# Mutations in a minibinder modeled against THEM4

The site on the acyl-coenzyme A thioesterase THEM4 from Thermodesulfobacteriota posed a problem of mixed chemistry. Its strands and loops presented hydrophobic side chains among charged ones, so a binder had to cover nonpolar surface while accommodating the charges beside it.

Target sequence: MKKEIQNPYSDNNCFFCGSENKKGLNLTCYWDEEKNEVSTEYLPAQHFVGQGDILHGGIQMGLIDELMGWTSYMLTKEMAVTTAIDIKFLRPTYICGKKISVTCRVISTEGPRVNMVATLSDNEGEKCTTATGTYHILPQNKYNDLIYNRSEIEGEHQAGK

Starting binder sequence: NPNGTFPEFEEDVKEFKEAREAYEKDPSDKNLKKFKYKATNAQYNAEMLKPYAKSEKAKEVYQKTEEEMEKIVEELKKELERRRQ

The predicted pose of the binder on its target:
Amino acid sequence: MKKEIQNPYSDNNCFFCGSENKKGLNLTCYWDEEKNEVSTEYLPAQHFVGQGDILHGGIQMGLIDELMGWTSYMLTKEMAVTTAIDIKFLRPTYICGKKISVTCRVISTEGPRVNMVATLSDNEGEKCTTATGTYHILPQNKYNDLIYNRSEIEGEHQAGK
Amino acid sequence: NPNGTFPEFEEDVKEFKEAREAYEKDPSDKNLKKFKYKATNAQYNAEMLKPYAKSEKAKEVYQKTEEEMEKIVEELKKELERRRQ
Repeated sequence: MKKEIQNPYSDNNCFFCGSENKKGLNLTCYWDEEKNEVSTEYLPAQHFVGQGDILHGGIQMGLIDELMGWTSYMLTKEMAVTTAIDIKFLRPTYICGKKISVTCRVISTEGPRVNMVATLSDNEGEKCTTATGTYHILPQNKYNDLIYNRSEIEGEHQAGK
Repeated sequence: NPNGTFPEFEEDVKEFKEAREAYEKDPSDKNLKKFKYKATNAQYNAEMLKPYAKSEKAKEVYQKTEEEMEKIVEELKKELERRRQ
């Protein structure tokens, strides 16, 4: 049985899953504990066209990376960052008024590394894009230090202070 | 699964076999294209999953499949080109 994933942070402006980002995709993702799998459905927006009628490959990569982040978190309950994604575009993903689906599952863990496989499929279940990727787990304090740009912290400026 | 391969690969192999059987029964352009597509899926997933193989046996299955599918895809590309001439 899959359950809707709740964002544990109140400030959710993520471009993909952020409910308050008016320019984002506003994805709802689901966790299936029996499969250790995250899934989502997405109706491709026309303004994300790449070539012709094809959903831009970068949007497909972003959908996959978003699901990898959630899959790593749902399995480990630790924050992590993307270190690598290897992606194959098997056939065009068309913007055609029909939903696509993305699934992601953990295939192995090696120390702080979580390795995953993801698949993006059309409305008929045909695979359009597949990927493997690695997330690196960080303790919460190191994660927080990494994700905020603090090079301009006042304590580092000597003049006039 | 007796080879230790991942479900995503096993699904691709199953779909490849179904497409091959359909093409053998009805060698239409539609079935030829589907057969080539499913062979390509199996080839690429074998390539991508091979570094993560759980055992040496699984790694050998991925390697063998990648090589076999590559040959099949090439043969099917040539047949598609022949039919268009």

The 85-residue binder met the site mainly through two helices. All complexes were modeled, and all binding outcomes were predicted from them rather than measured. Mutations refer to the binder, and each mutant was compared with its parent, the best design up to that point.

## 1. E8->L/E11->D/D12->Y

In helix 1, E8 formed a salt bridge with target R105, lay against V117 and made a backbone hydrogen bond to K127, while E11 and D12 both paired with K127. As a variant of the parent, this mutant was predicted to be a weaker binder.

L8 retained only V117, D11 had no stable contact, and Y12 rested on K127. Binder E15 took up a salt bridge with K127, but this probably did not offset the lost ion pairs.

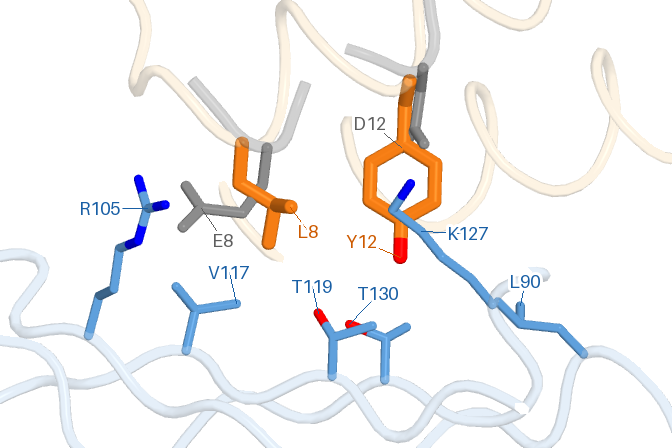
E8->L and D12->Y near target R105, V117 and K127, with old side chains in gray, new ones in orange and target residues in blue. Each close-up shows one of several predicted models, with close polar atoms joined by dashes; the description keeps to bonds found in a majority of the models.

## 2. N41->K/N45->R/M48->Q

In helix 2, N41 grazed target L90, N45 hydrogen-bonded to T130, and M48 lay across K88, T130, A131 and T132. According to the prediction, the mutant bound far worse than the parent.

No reliable binding arrangement emerged. Adding positive charge near a basic surface and making position 48 polar were both plausible, but inseparable, causes.

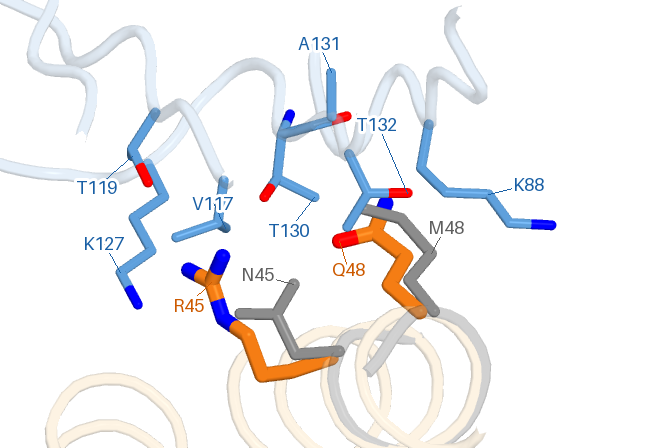
M48->Q and N45->R superimposed on the parent's pose, near target K88, T130 and T132.

## 3. M48->F

This mutation altered only the methionine covering target K88, T130, A131 and T132. Once it was made, the binder was expected to grip the target far more loosely than the parent did.

F48 kept those neighbors and reached D86 and I87, while binder E8 lost its backbone hydrogen bond to K127. Broader contact thus did not mean a better fit, perhaps because a rigid ring could not follow the strand surface as flexible methionine did.

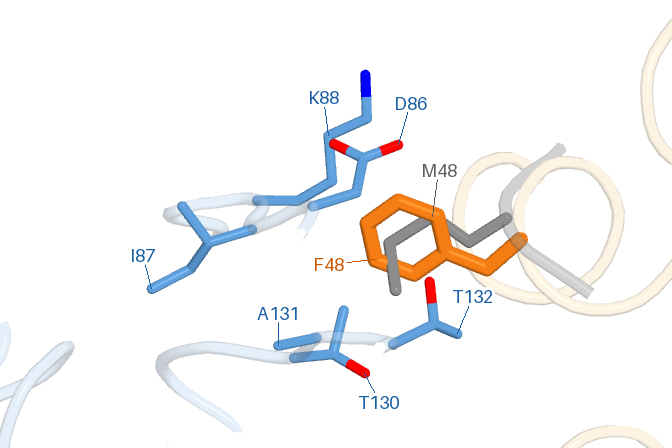
M48->F among target D86, I87, K88, T130, A131 and T132.

## 4. E47->D/Y52->V

In helix 2, E47 paired with target K88, and Y52 covered I107, N115 and T132. Relative to the parent, the double mutant was a weaker predicted binder.

D47 preserved the salt bridge, but V52 reached only I107, and binder L49 lost contact with V117. Reduced coverage by the small valine was the likelier cause, although it was not tested separately.

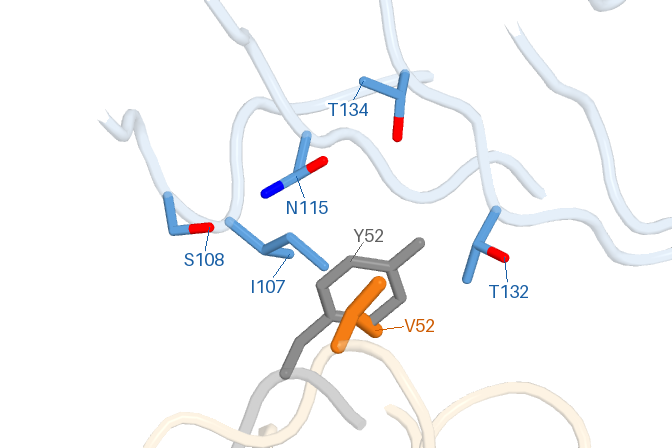
Y52->V beside target I107, N115 and T132.

## 5. D12->F

D12 in helix 1 formed a salt bridge with target K127. The prediction had this mutant binding better than the parent, and it became the new parent.

F12 nestled against L90, K127 and T130. Binder E15 now paired with K127 and N41 settled onto L90, although the hydrogen bonds of E8 and Y37 to K127 and the contact of Y44 with L90 disappeared. The ring probably buried nonpolar surface, including the lysine's hydrocarbon stem, while neighboring glutamates satisfied the charge.

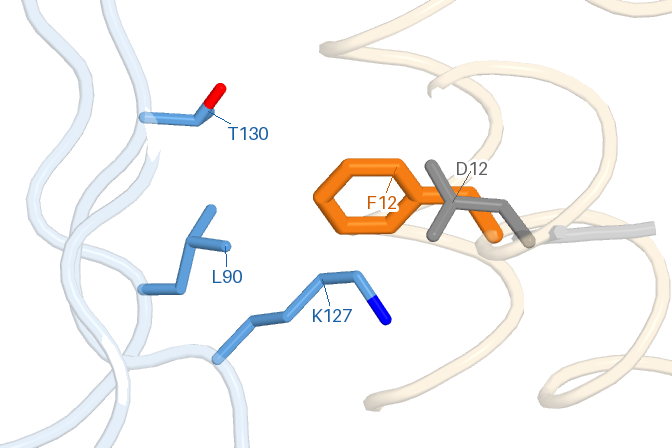
D12->F next to target L90, K127 and T130.

## 6. Y37->D/N41->D

In helix 2, Y37 lay against target L90 and R91, and N41 against L90. With both mutations made, the modeled grip was tighter than the parent's, and both were carried forward.

D37 only brushed R91, whereas D41 kept L90 and formed a salt bridge with R91. Acidic side chains apparently suited this arginine-bearing loop, even though binder K38 now sat near its like charge. The individual contributions were not resolved.

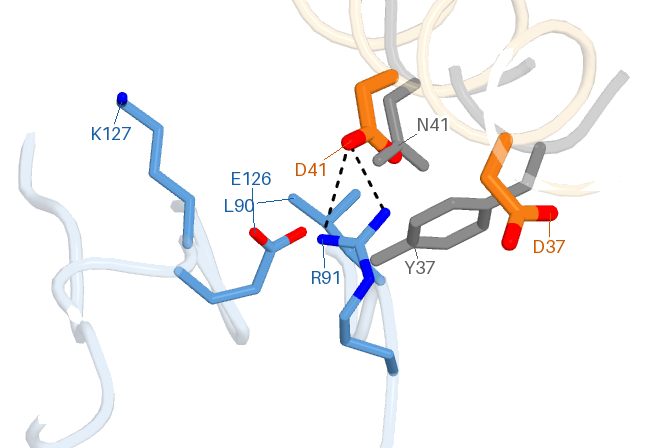
Y37->D and N41->D facing target L90, R91, E126 and K127.

## 7. E47->I

In the current parent, E47 made only marginal contact with target K88. As a variant of that design, the mutant was predicted to be a much weaker binder.

It could not be placed on the target with confidence, and so slight a contact did not explain the size of the loss. Longer-range attraction to K88 may have mattered, or the branched isoleucine may have suited this part of the helix poorly.

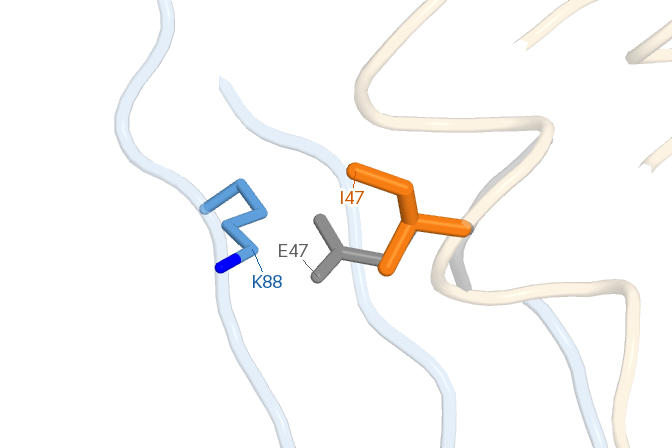
E47->I superimposed on the parent's pose, near target K88.

## 8. F6->Y/D41->L/E47->Q

F6, in the loop before helix 1, rested on target I107. D41 touched L90 and paired with R91, and E47 grazed K88. According to the prediction, the mutant bound far worse than the parent.

No dependable complex was obtained. Removing two negative charges opposite basic residues offered one explanation, but the hydroxyl added at position 6 could also have contributed.

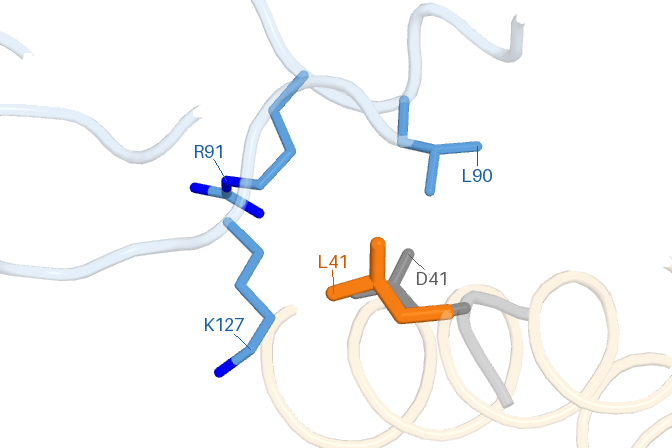
D41->L near target L90, R91 and K127.

## 9. E24->K

E24 in helix 1 had no persistent contact with the target. After this charge reversal, the binder was expected to hold the target about as tightly as the parent, which was retained.

K24 likewise made no lasting contact, and the position was probably too distant for its charge to matter. Binder L49 lost its contact with V117 without evident cost.

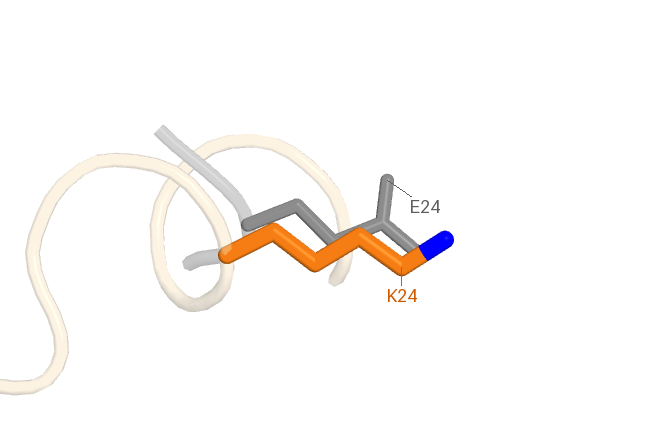
E24->K, with no target residue close enough to be drawn.

## 10. K38->N/N45->R

In helix 2, K38 paired with target E126 while lying near R91, and N45 only skimmed T130. Compared with the parent, the mutant was a far weaker predicted binder.

N38 had no stable partner, and R45 hydrogen-bonded to T119 and T130. Binder E11 switched from K127 to R105, and F12 lost L90. The long arginine, also present in mutant 2, may have displaced helix 1, though the missing E126 salt bridge could equally have been responsible.

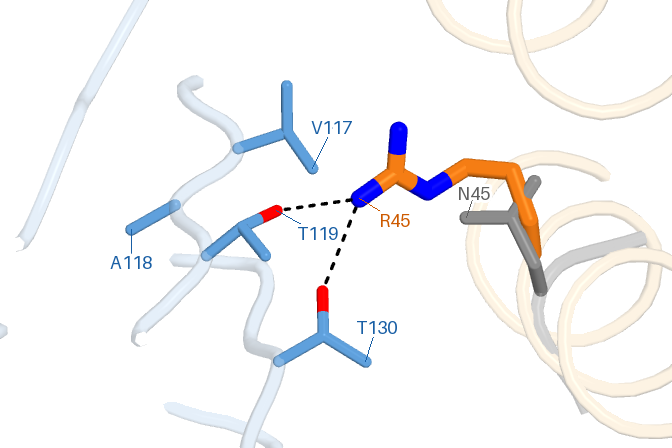
N45->R near target V117, A118, T119 and T130.

## 11. F6->E/K54->N

F6 rested on target I107, while K54, in the loop after helix 2, lightly touched I107 and S108. The prediction had the mutant binding much worse than the parent.

The model gave no trustworthy placement. A carboxylate would be a poor cover for isoleucine, which made position 6 the more likely cause without excluding position 54.

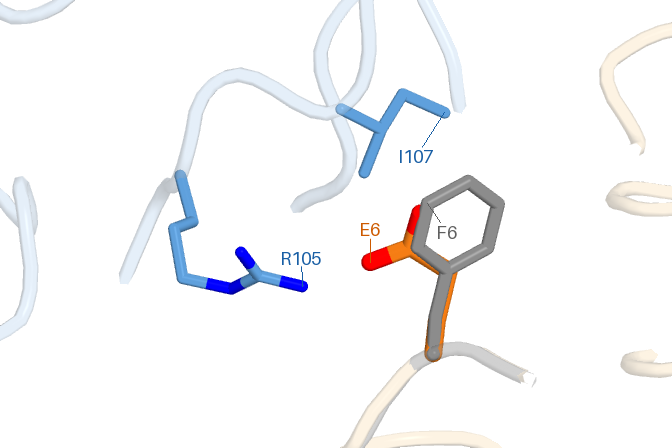
F6->E superimposed on the parent's pose, near target R105 and I107.

## 12. Y44->Q/N45->S/Y52->F

Along helix 2, Y44 lay on target K88, N45 skimmed T130, and Y52 covered I107, N115 and T132. Once these mutations were made, the computed grip was tighter than the parent's, and all three were kept.

Q44 contacted both K88 and L90, S45 made no stable contact, and F52 retained the tyrosine's partners, suggesting that the hydroxyl was dispensable. Binder E47 regained its salt bridge with K88. Slimmer side chains may have let the helix seat better, but no single mutation could be credited.

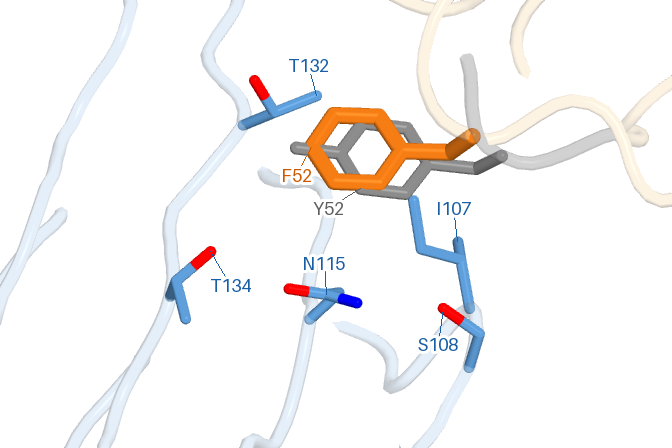
Y52->F against target I107, N115 and T132.

## 13. P7->M/F12->Y

In helix 1, P7 leaned on target R105, and F12 on L90, K127 and T130. As a variant of the new parent, this mutant was predicted to be a far weaker binder.

No convincing bound arrangement was found. A hydroxyl at position 12 may have been costly to bury, consistent with mutant 1, or losing proline may have disturbed the start of the helix.

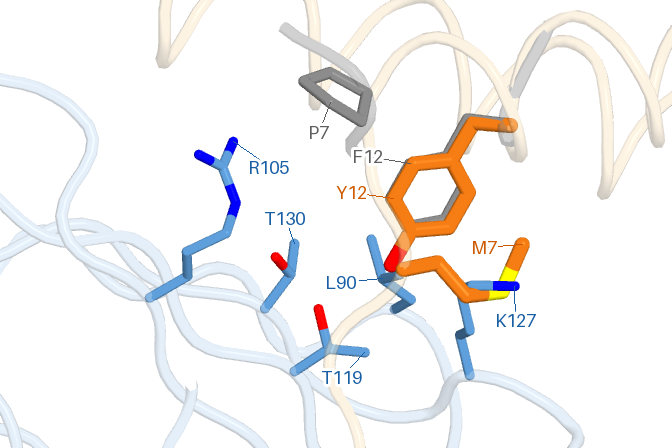
F12->Y and P7->M superimposed on the parent's pose, near target L90, R105, K127 and T130.

## 14. E8->Y/Q44->S/K54->Y

E8 paired with target R105 and touched V117, Q44 lay on K88 and L90, and K54 grazed I107. According to the prediction, the mutant bound far worse than the parent.

Y8 hydrogen-bonded to target E37 and T103 and lay against R105, V117, A118 and T119. However, S44 scarcely reached its neighbors, Y54 had no stable contact, and binder P7 left R105. The new contacts probably could not replace the salt bridge and the packing at position 44.

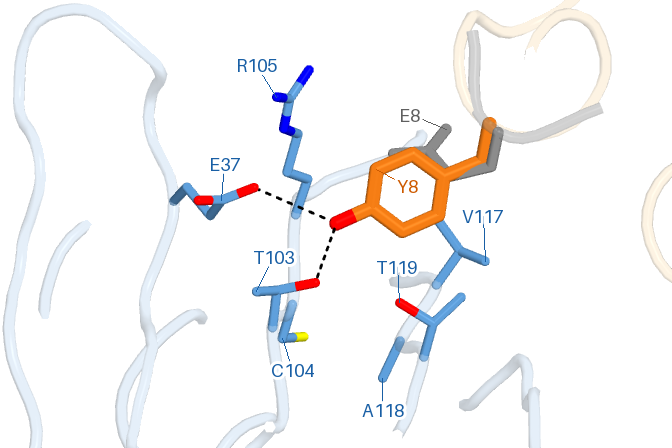
E8->Y among target E37, T103, R105, V117 and T119.

## 15. P7->D/M48->G

P7 leaned on target R105, and M48 spanned K88, T130, A131 and T132. With both replaced, the binder was expected to grip far more loosely than the parent did.

D7 only brushed R105, G48 hardly touched K88 and T132, and binder E11 lost its salt bridge with K127. Glycine probably left the strands uncovered and loosened helix 2, although the proline mutation may have added to the loss.

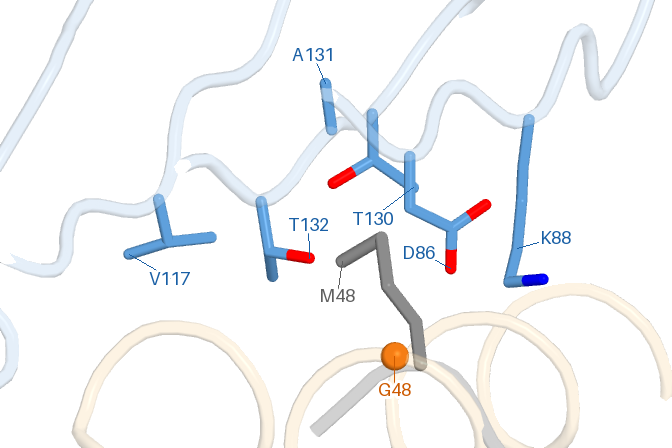
M48->G opposite target K88, T130, A131 and T132.

## What the predictions favored at this site

The best design was mutant 12, which carried D12->F/Y37->D/N41->D/Y44->Q/N45->S/Y52->F. Its interface was modeled with confidence, and it was predicted to bind far better than the starting design.

Final binder sequence: NPNGTFPEFEEFVKEFKEAREAYEKDPSDKNLKKFKDKATDAQQSAEMLKPFAKSEKAKEVYQKTEEEMEKIVEELKKELERRRQ

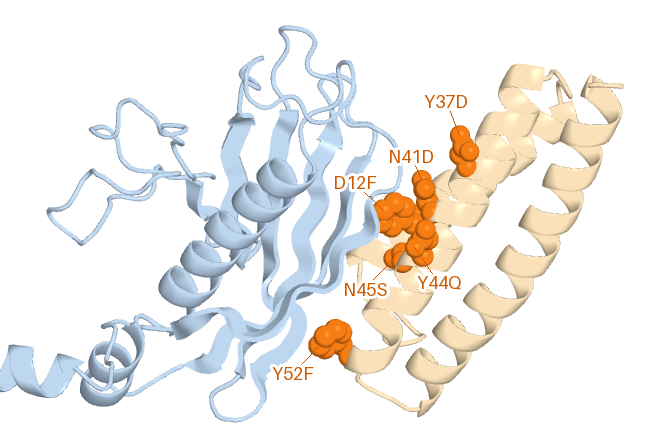
The whole final complex, with the target in pale blue, the binder in pale orange and side chains that differ from the start as orange spheres.

The predictions favored close-fitting hydrophobic side chains: binder F12 against target L90, K127 and T130, flexible M48 across K88 and T130 to T132, F52 over I107, N115 and T132, and F6 on I107. Binder P7 and L49 added packing against R105 and V117, respectively.

Around this core, they favored acids facing the target's basic residues: binder E8 with R105, E11 and E15 with K127, D41 with R91, and E47 with K88. Binder K38 supplied the opposite charge for target E126. Glutamine at position 44, covering K88 and L90, and a small serine at 45 completed the preferred surface.

Single mutations argued against phenylalanine at binder position 48 and isoleucine at 47. Combined mutations argued, less directly, against arginine at 45, tyrosine at 12, glutamine or glycine at 48, valine at 52, and replacing F6, P7, E8 or D41. Throughout, complementary shape and charge appeared to matter more than reaching additional target residues.